The starting design was a 63-residue minibinder of three helices, set against an SRPBCC domain-containing protein from Roseibium sp.

Target sequence: MTLEKSVSIAVTSNAVFNALTSPQEIVKHFPFEAVTSDCREDGEITFQGAVNGVPFTDYGRITRFEPGKAFAYRYWSTNHGTERRPENELEVRYEIVAGQDQTHLKVVQDRISSPDYFDMMNTAWDHLLGALKQNLESRS

Starting design: MKEEIEKILDEIEEIYEEFPDLSGFRSFAVFVQVFANDEEGKEDLKKMLKKVKRKAEERKKKQ

A model of the two together, with the target as the first chain:
Amino acid sequence: MTLEKSVSIAVTSNAVFNALTSPQEIVKHFPFEAVTSDCREDGEITFQGAVNGVPFTDYGRITRFEPGKAFAYRYWSTNHGTERRPENELEVRYEIVAGQDQTHLKVVQDRISSPDYFDMMNTAWDHLLGALKQNLESRS
Amino acid sequence: MKEEIEKILDEIEEIYEEFPDLSGFRSFAVFVQVFANDEEGKEDLKKMLKKVKRKAEERKKKQ
């Protein structure tokens, strides 16, 4: 199953890219406490956080890292309730297109095997992209 | 409002402990922590909790 969402953000494409890829930026816009990243294609990226004090980790490998244009990774989360195997990995892909007065961001979450997970993430991405838009636009 | 969100998170952890394959619900709970001050996000969380409770009860009946 594949989930797709889009949002337009009144900032530069480089600002959107940095918000998605810089560890210091990611923790401002996404529900993670710490991020480490090699910041390159084929590099590692790890997201760490907690739900009501219970820790989780997302283990990822970056598959695209194109400044101002695209960022993608394959990952597995301790939240997934599966064994950590390649077939249980999901994928997130961001595509960024600069417009005249705004940047268009498309996110694709792919390799979803559970209808329940899809329903949850379909709602969650709306909140994430709305919060990202609000955070970035309020900096002006 | 914070106390209500904490109760919802506790229920999520209880369901996840019993049925880890309902993992999407725990993943959604991660995002609720960001939206705790957003009334729309709180309502979406309540809807999802109700749905997952129903699915957990269905699985208990099949055991």

The binder's second helix supplied most of the interface. Its V30 lay against target P31, V51 and F56, its F31 met a largely hydrophobic patch around target A124, and its R26 hydrogen-bonded to target N79. The first helix reached target N52, while the third ran along the target helix bearing D116, M120 and H127. All structures, and all judgments of whether a swap helped binding, were computed rather than measured. Each trial modified the best design so far, called the reference.

The first trial made E6L's position hydrophobic and altered two others, as E6->L + L22->E + R26->Q. Binder E6 had grazed target N52, L22 had lacked a stable partner, and R26 had rested on target V51, V54 and N79, hydrogen-bonding to the latter two. With these swaps in place, the binder was predicted to underperform the reference. It could not be placed reliably on the target. Losing arginine's reach may have mattered, but that swap was not isolated.

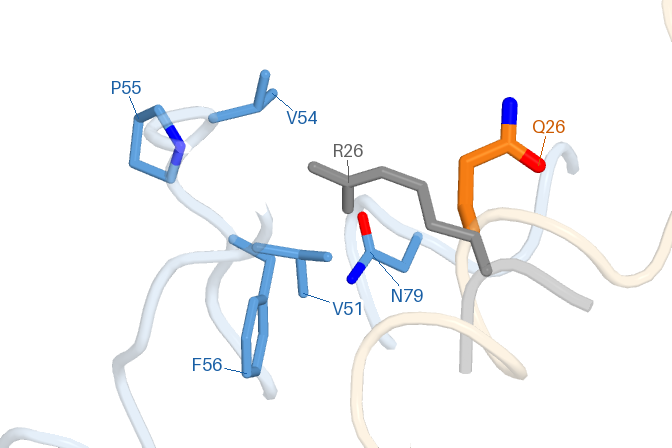
R26->Q near target V51, V54 and N79, with the old side chain gray, the new one orange and target residues blue. These views use one predicted model apiece and draw its polar contacts as dashes; only those that persist from model to model count as bonds in the text.

R26->Y + V30->W replaced the same arginine and the valine lying on target P31, V51 and F56. Compared with the reference, the pair produced looser predicted binding. No dependable arrangement emerged, possibly because two aromatic rings were too bulky for this surface.

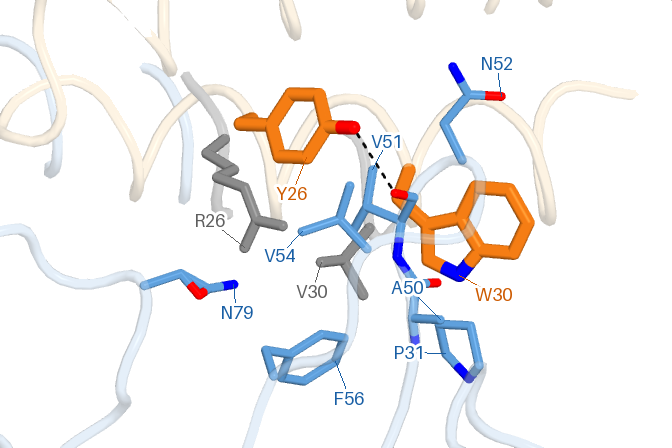
R26->Y + V30->W beside target P31, V51, F56 and N79.

In E6->Q + S27->D + F28->L, binder E6 had only skimmed target N52, and S27 likewise target N79, H80, Y117 and M121, whereas F28 had covered target M120, T123 and A124. The variant showed improved predicted binding and became the reference. Q6 hydrogen-bonded to target N52, D27 did so to target N79, H80 and Y117, and L28 retained target M120. A carboxylate plausibly suited that cluster of hydrogen-bond donors, although the credit could not be divided.

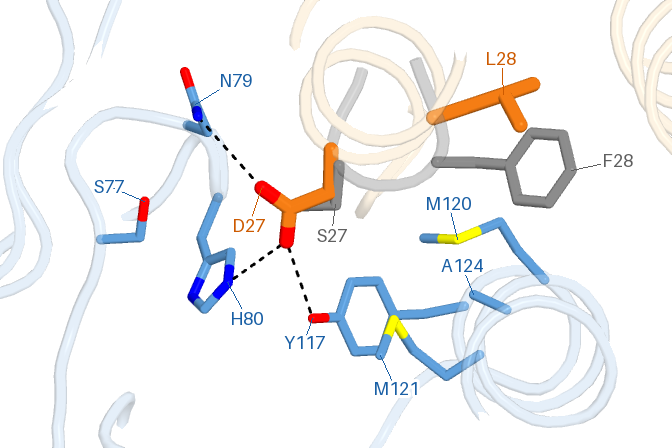
S27->D + F28->L with target N79, H80, Y117 and M120.

D10->V + V30->L changed an aspartate hydrogen-bonded to target N52 and the valine on target P31, V51 and F56. With both applied, binding was expected to weaken. L30 kept the same partners, but V10 held none, suggesting that the lost hydrogen bond contributed.

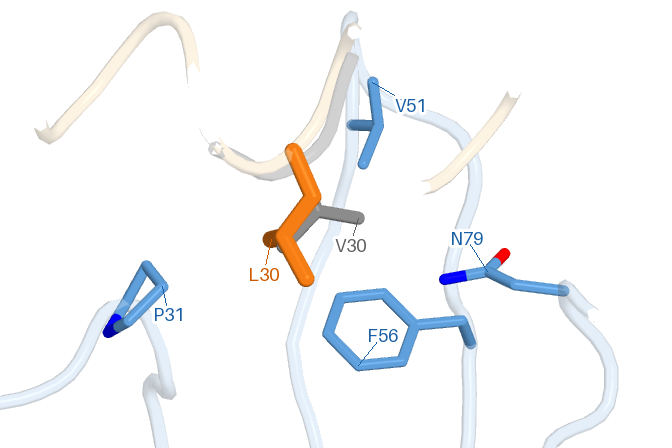
V30->L among target P31, V51 and F56.

Q6->T + D10->L + P20->A replaced the residues hydrogen-bonded to target N52 and a proline that brushed target G81. The modelled binder fell short of the reference. T6 and A20 had no lasting contacts and L10 scarcely reached target N52, whose amide probably preferred polar partners of adequate length.

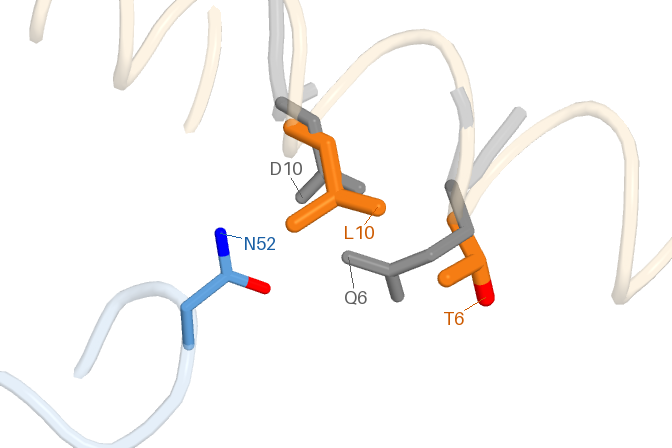
Q6->T + D10->L around target N52.

Before F25->H + F31->M, binder F25 had leaned on target D116, and F31 on target P31, M120, M121, A124 and L128. The swaps gave looser computed binding. H25 lost steady contact and M31 kept only target A124 and L128. A new hydrogen bond from binder S23 to target S114 apparently did not offset the reduced packing.

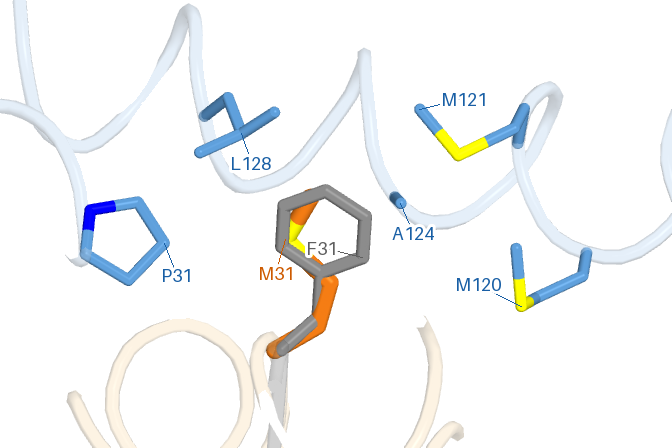
F31->M facing target P31, M121, A124 and L128.

E13->K + F35->W + D44->R altered a glutamate at the edge of target V51 and N52, a ring on target T123, A124 and H127, and an aspartate that touched target T123 and hydrogen-bonded to H127. The variant showed greatly reduced predicted binding. Without a trustworthy model of the complex, added bulk and positive charge remained only possible causes.

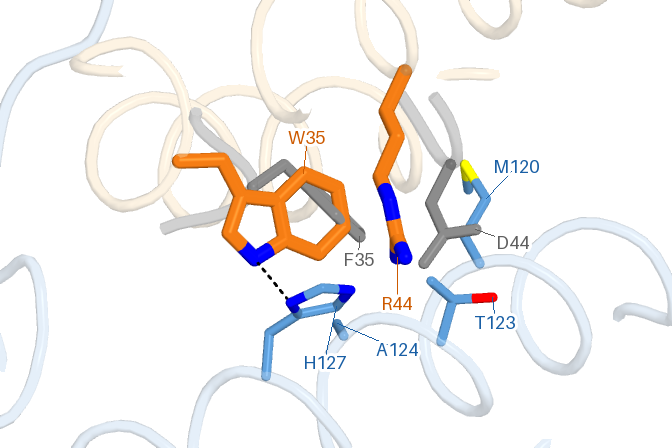
F35->W + D44->R along target T123, A124 and H127.

F31->A + E40->D + D44->F changed the ring in the hydrophobic patch, a glutamate lightly touching target H127, and the aspartate bonded to that histidine. When these were applied, binding was expected to weaken sharply. The binder found no well-defined position, so contacts could not identify the cause.

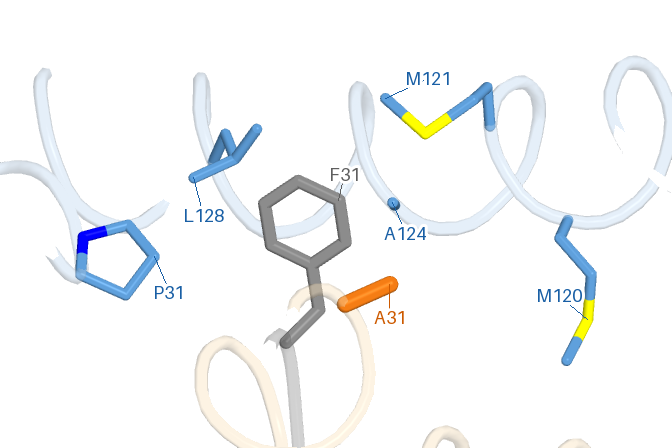
F31->A with target P31, M120, M121, A124 and L128.

P20->N + D27->E replaced the proline near target G81 and lengthened the aspartate bonded to target N79, H80 and Y117. So modified, the binder was predicted to trail the reference. N20 made no stable contact. E27 bonded to target Y75, H80 and Y117, but gave up N79 and approached target D58, where like charges may have repelled. Binder F25 and V34 also lost some packing.

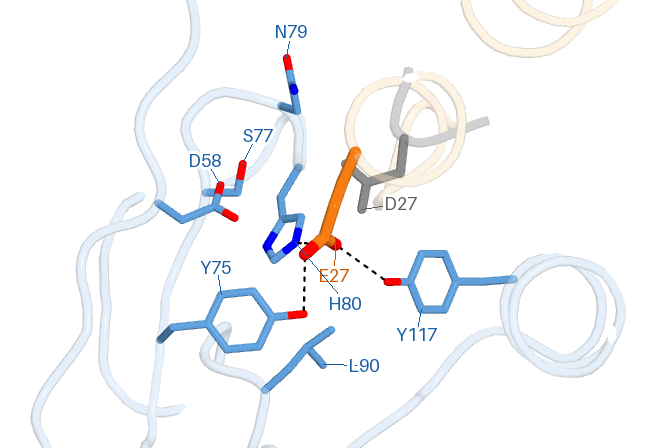
D27->E among target D58, Y75, N79, H80 and Y117.

E13->V + D27->E + M48->V combined that lengthening with swaps of the glutamate bordering target V51 and N52 and the methionine on target M120. Together they produced far looser predicted binding. No reliable placement was found. Glutamate may again have fitted poorly, though the valines could also have contributed.

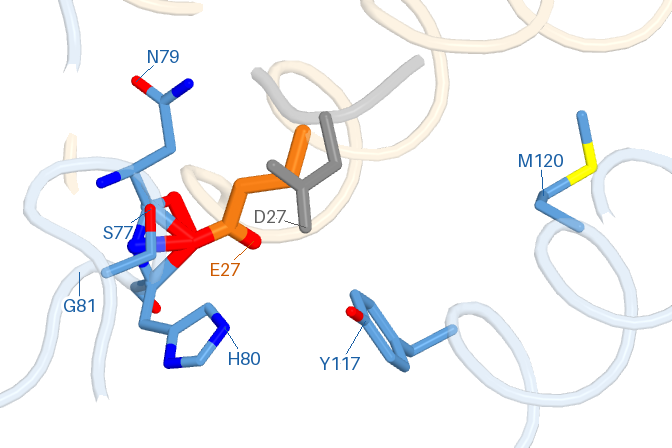
D27->E near target N79, H80 and Y117.

In V34->P + F35->I + D44->F, binder V34 had contacted target P31, H127 and L128, while F35 and D44 had both engaged target T123 and H127. The variant showed much poorer computed binding. Its position was uncertain, and proline, which lacks a backbone amide hydrogen, may have disturbed the end of the second helix.

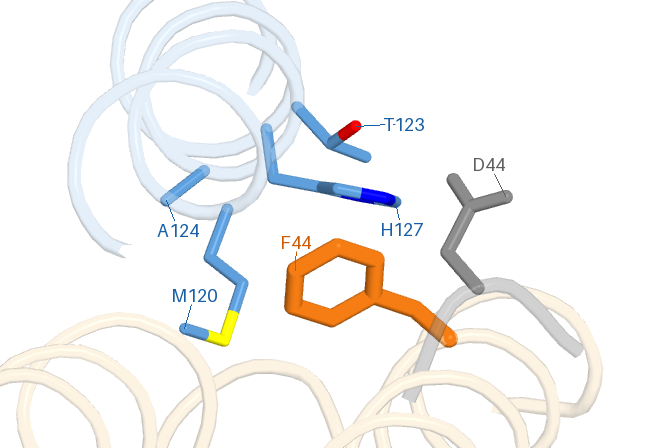
D44->F beside target M120, T123 and H127.

F31->A + D44->F + M48->L revisited the ring in the hydrophobic patch, the aspartate bonded to target H127 and the methionine on target M120. With this combination, binding was expected to strengthen, and it became the reference. A31 and L48 made only light contact, but F44 settled on target M120 and T123. Binder G24 gained a backbone hydrogen bond with target N79, while F25 and L28 reached target Y117 and M121, respectively. Removing one ring and adding another may have reseated the binder. Since F31->A + D44->F had fared badly alongside E40->D, their effect appeared to depend on keeping E40, introducing L48, or both.

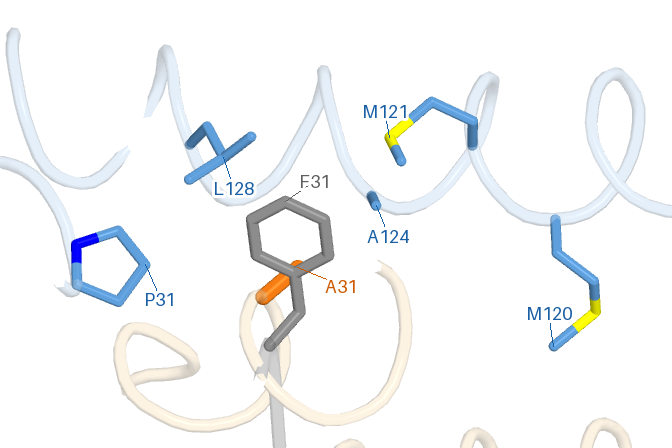
F31->A opposite target P31, A124 and L128.

G24->I + L28->G added a side chain where the binder backbone bonded to target N79 and removed one lying on target M120 and M121. With both in place, the binder was predicted to outperform the reference by a wide margin, and replaced it. I24 preserved the backbone bond and nestled against target H80 and Y117, while G28 only grazed target M120. Binder S23 gained a hydrogen bond to the target N79 backbone and F25 reached target M120, although K51 lost its salt bridge to target D119. Isoleucine probably covered the aromatic rings as glycine made room, but neither was tested alone.

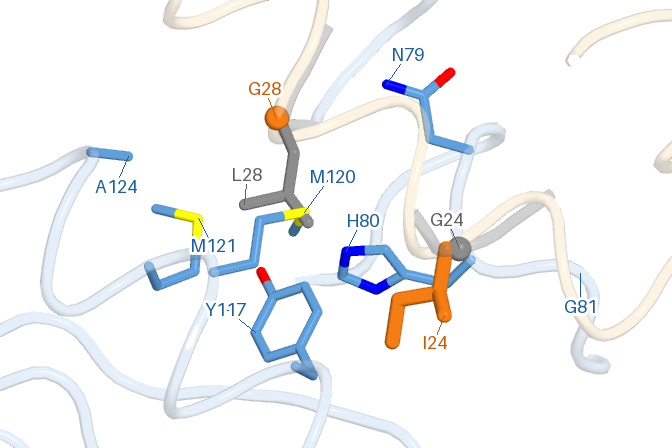
G24->I + L28->G with target N79, H80, Y117 and M120.

Y16->F + A36->I + K55->L changed a tyrosine by then lacking stable contact, an alanine just reaching target Q134, and a lysine salt-bridged to target D116. The set produced tighter predicted binding and was carried forward as the reference. F16 stayed unengaged, I36 lay against target A131 and Q134, and L55 still touched target D116. Binder K51 regained its bridge to target D119. The wider hydrophobic coverage was a plausible contributor.

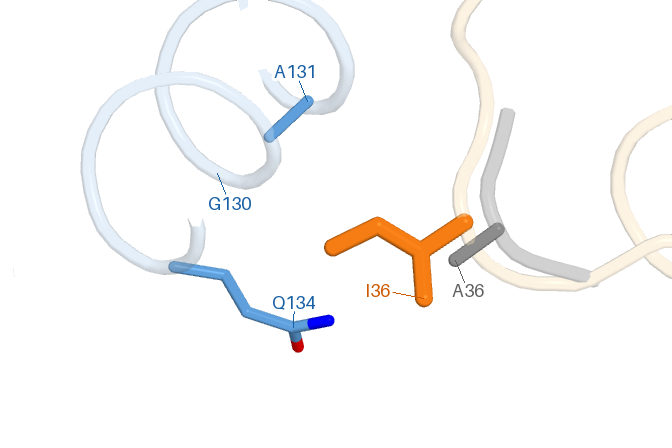
A36->I next to target G130, A131 and Q134.

L9->N + I24->Y + G28->Y replaced the leucine on target N52, the isoleucine on target H80 and Y117, and the glycine near target M120. The variant showed markedly reduced predicted binding. N9 and Y24 kept their predecessors' partners and Y28 met target M120 and A124, so local contacts did not explain the loss. However, binder R26, A29 and V34 lost packing on target V54, V51 and F30, respectively, suggesting that the added bulk displaced the helix.

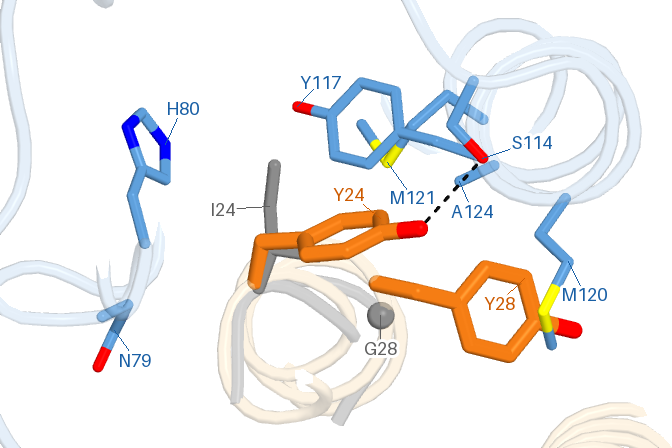
I24->Y + G28->Y against target H80, Y117, M120 and A124.

V30->I + I36->Q changed the valine on target P31, V51 and F56 and the isoleucine on target A131 and Q134. When both were applied, binding was expected to remain about the same, and the reference was retained. Each position kept its partners, and Q36 added a hydrogen bond to target Q134, perhaps of little net value in competition with water.

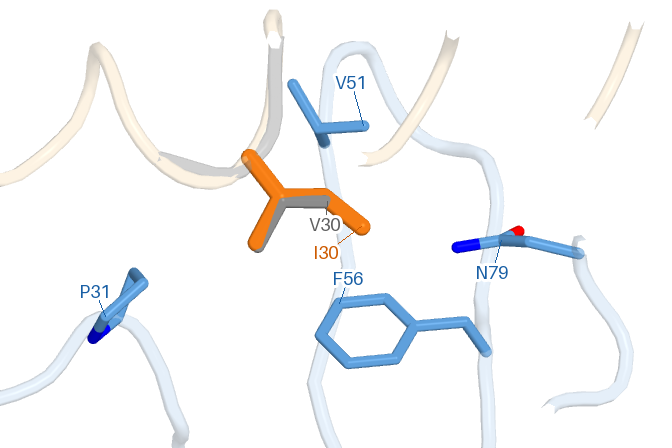
V30->I amid target P31, V51 and F56.

The best design overall carried E6->Q + Y16->F + G24->I + S27->D + F28->G + F31->A + A36->I + D44->F + M48->L + K55->L. Its interface was modelled with confidence, and its predicted binding far exceeded that of the start.

Final design: MKEEIQKILDEIEEIFEEFPDLSIFRDGAVAVQVFINDEEGKEFLKKLLKKVKRLAEERKKKQ

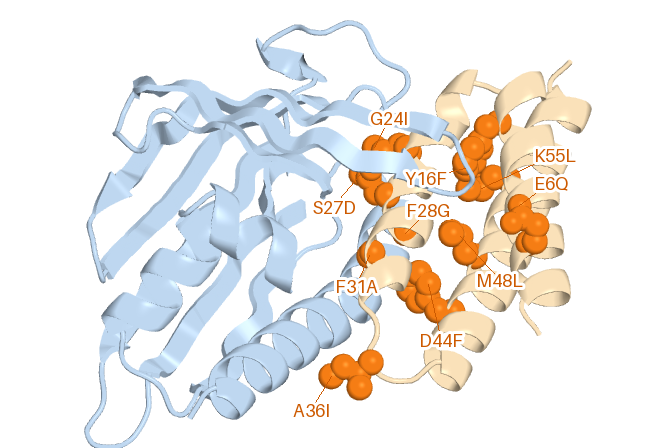
The final complex, with the target pale blue, the binder pale orange and side chains that differ from the start as orange spheres.

Taken together, the predictions favored a second helix anchored at target N79, H80 and Y117 by a short carboxylate at binder position 27, a branched aliphatic residue at 24, phenylalanine at 25 and arginine at 26. Valine or isoleucine at binder position 30 suited target P31, V51 and F56. Small residues at binder positions 28 and 31 were favored in company with F44 and L48, which covered target M120, while binder F35 and E40 met target H127. At the margins, polar binder residues at 6 and 10 suited target N52, isoleucine or glutamine at 36 reached target Q134, and basic residues at 51 and 54 complemented the acidic patch at target D116 and D119.

Because swaps always came in groups, these preferences were inferences. The predictions disfavored combinations that put glutamate at binder position 27, large rings at both 24 and 28 or both 26 and 30, or proline at 34, as well as those that stripped target N52 of a hydrogen-bond partner.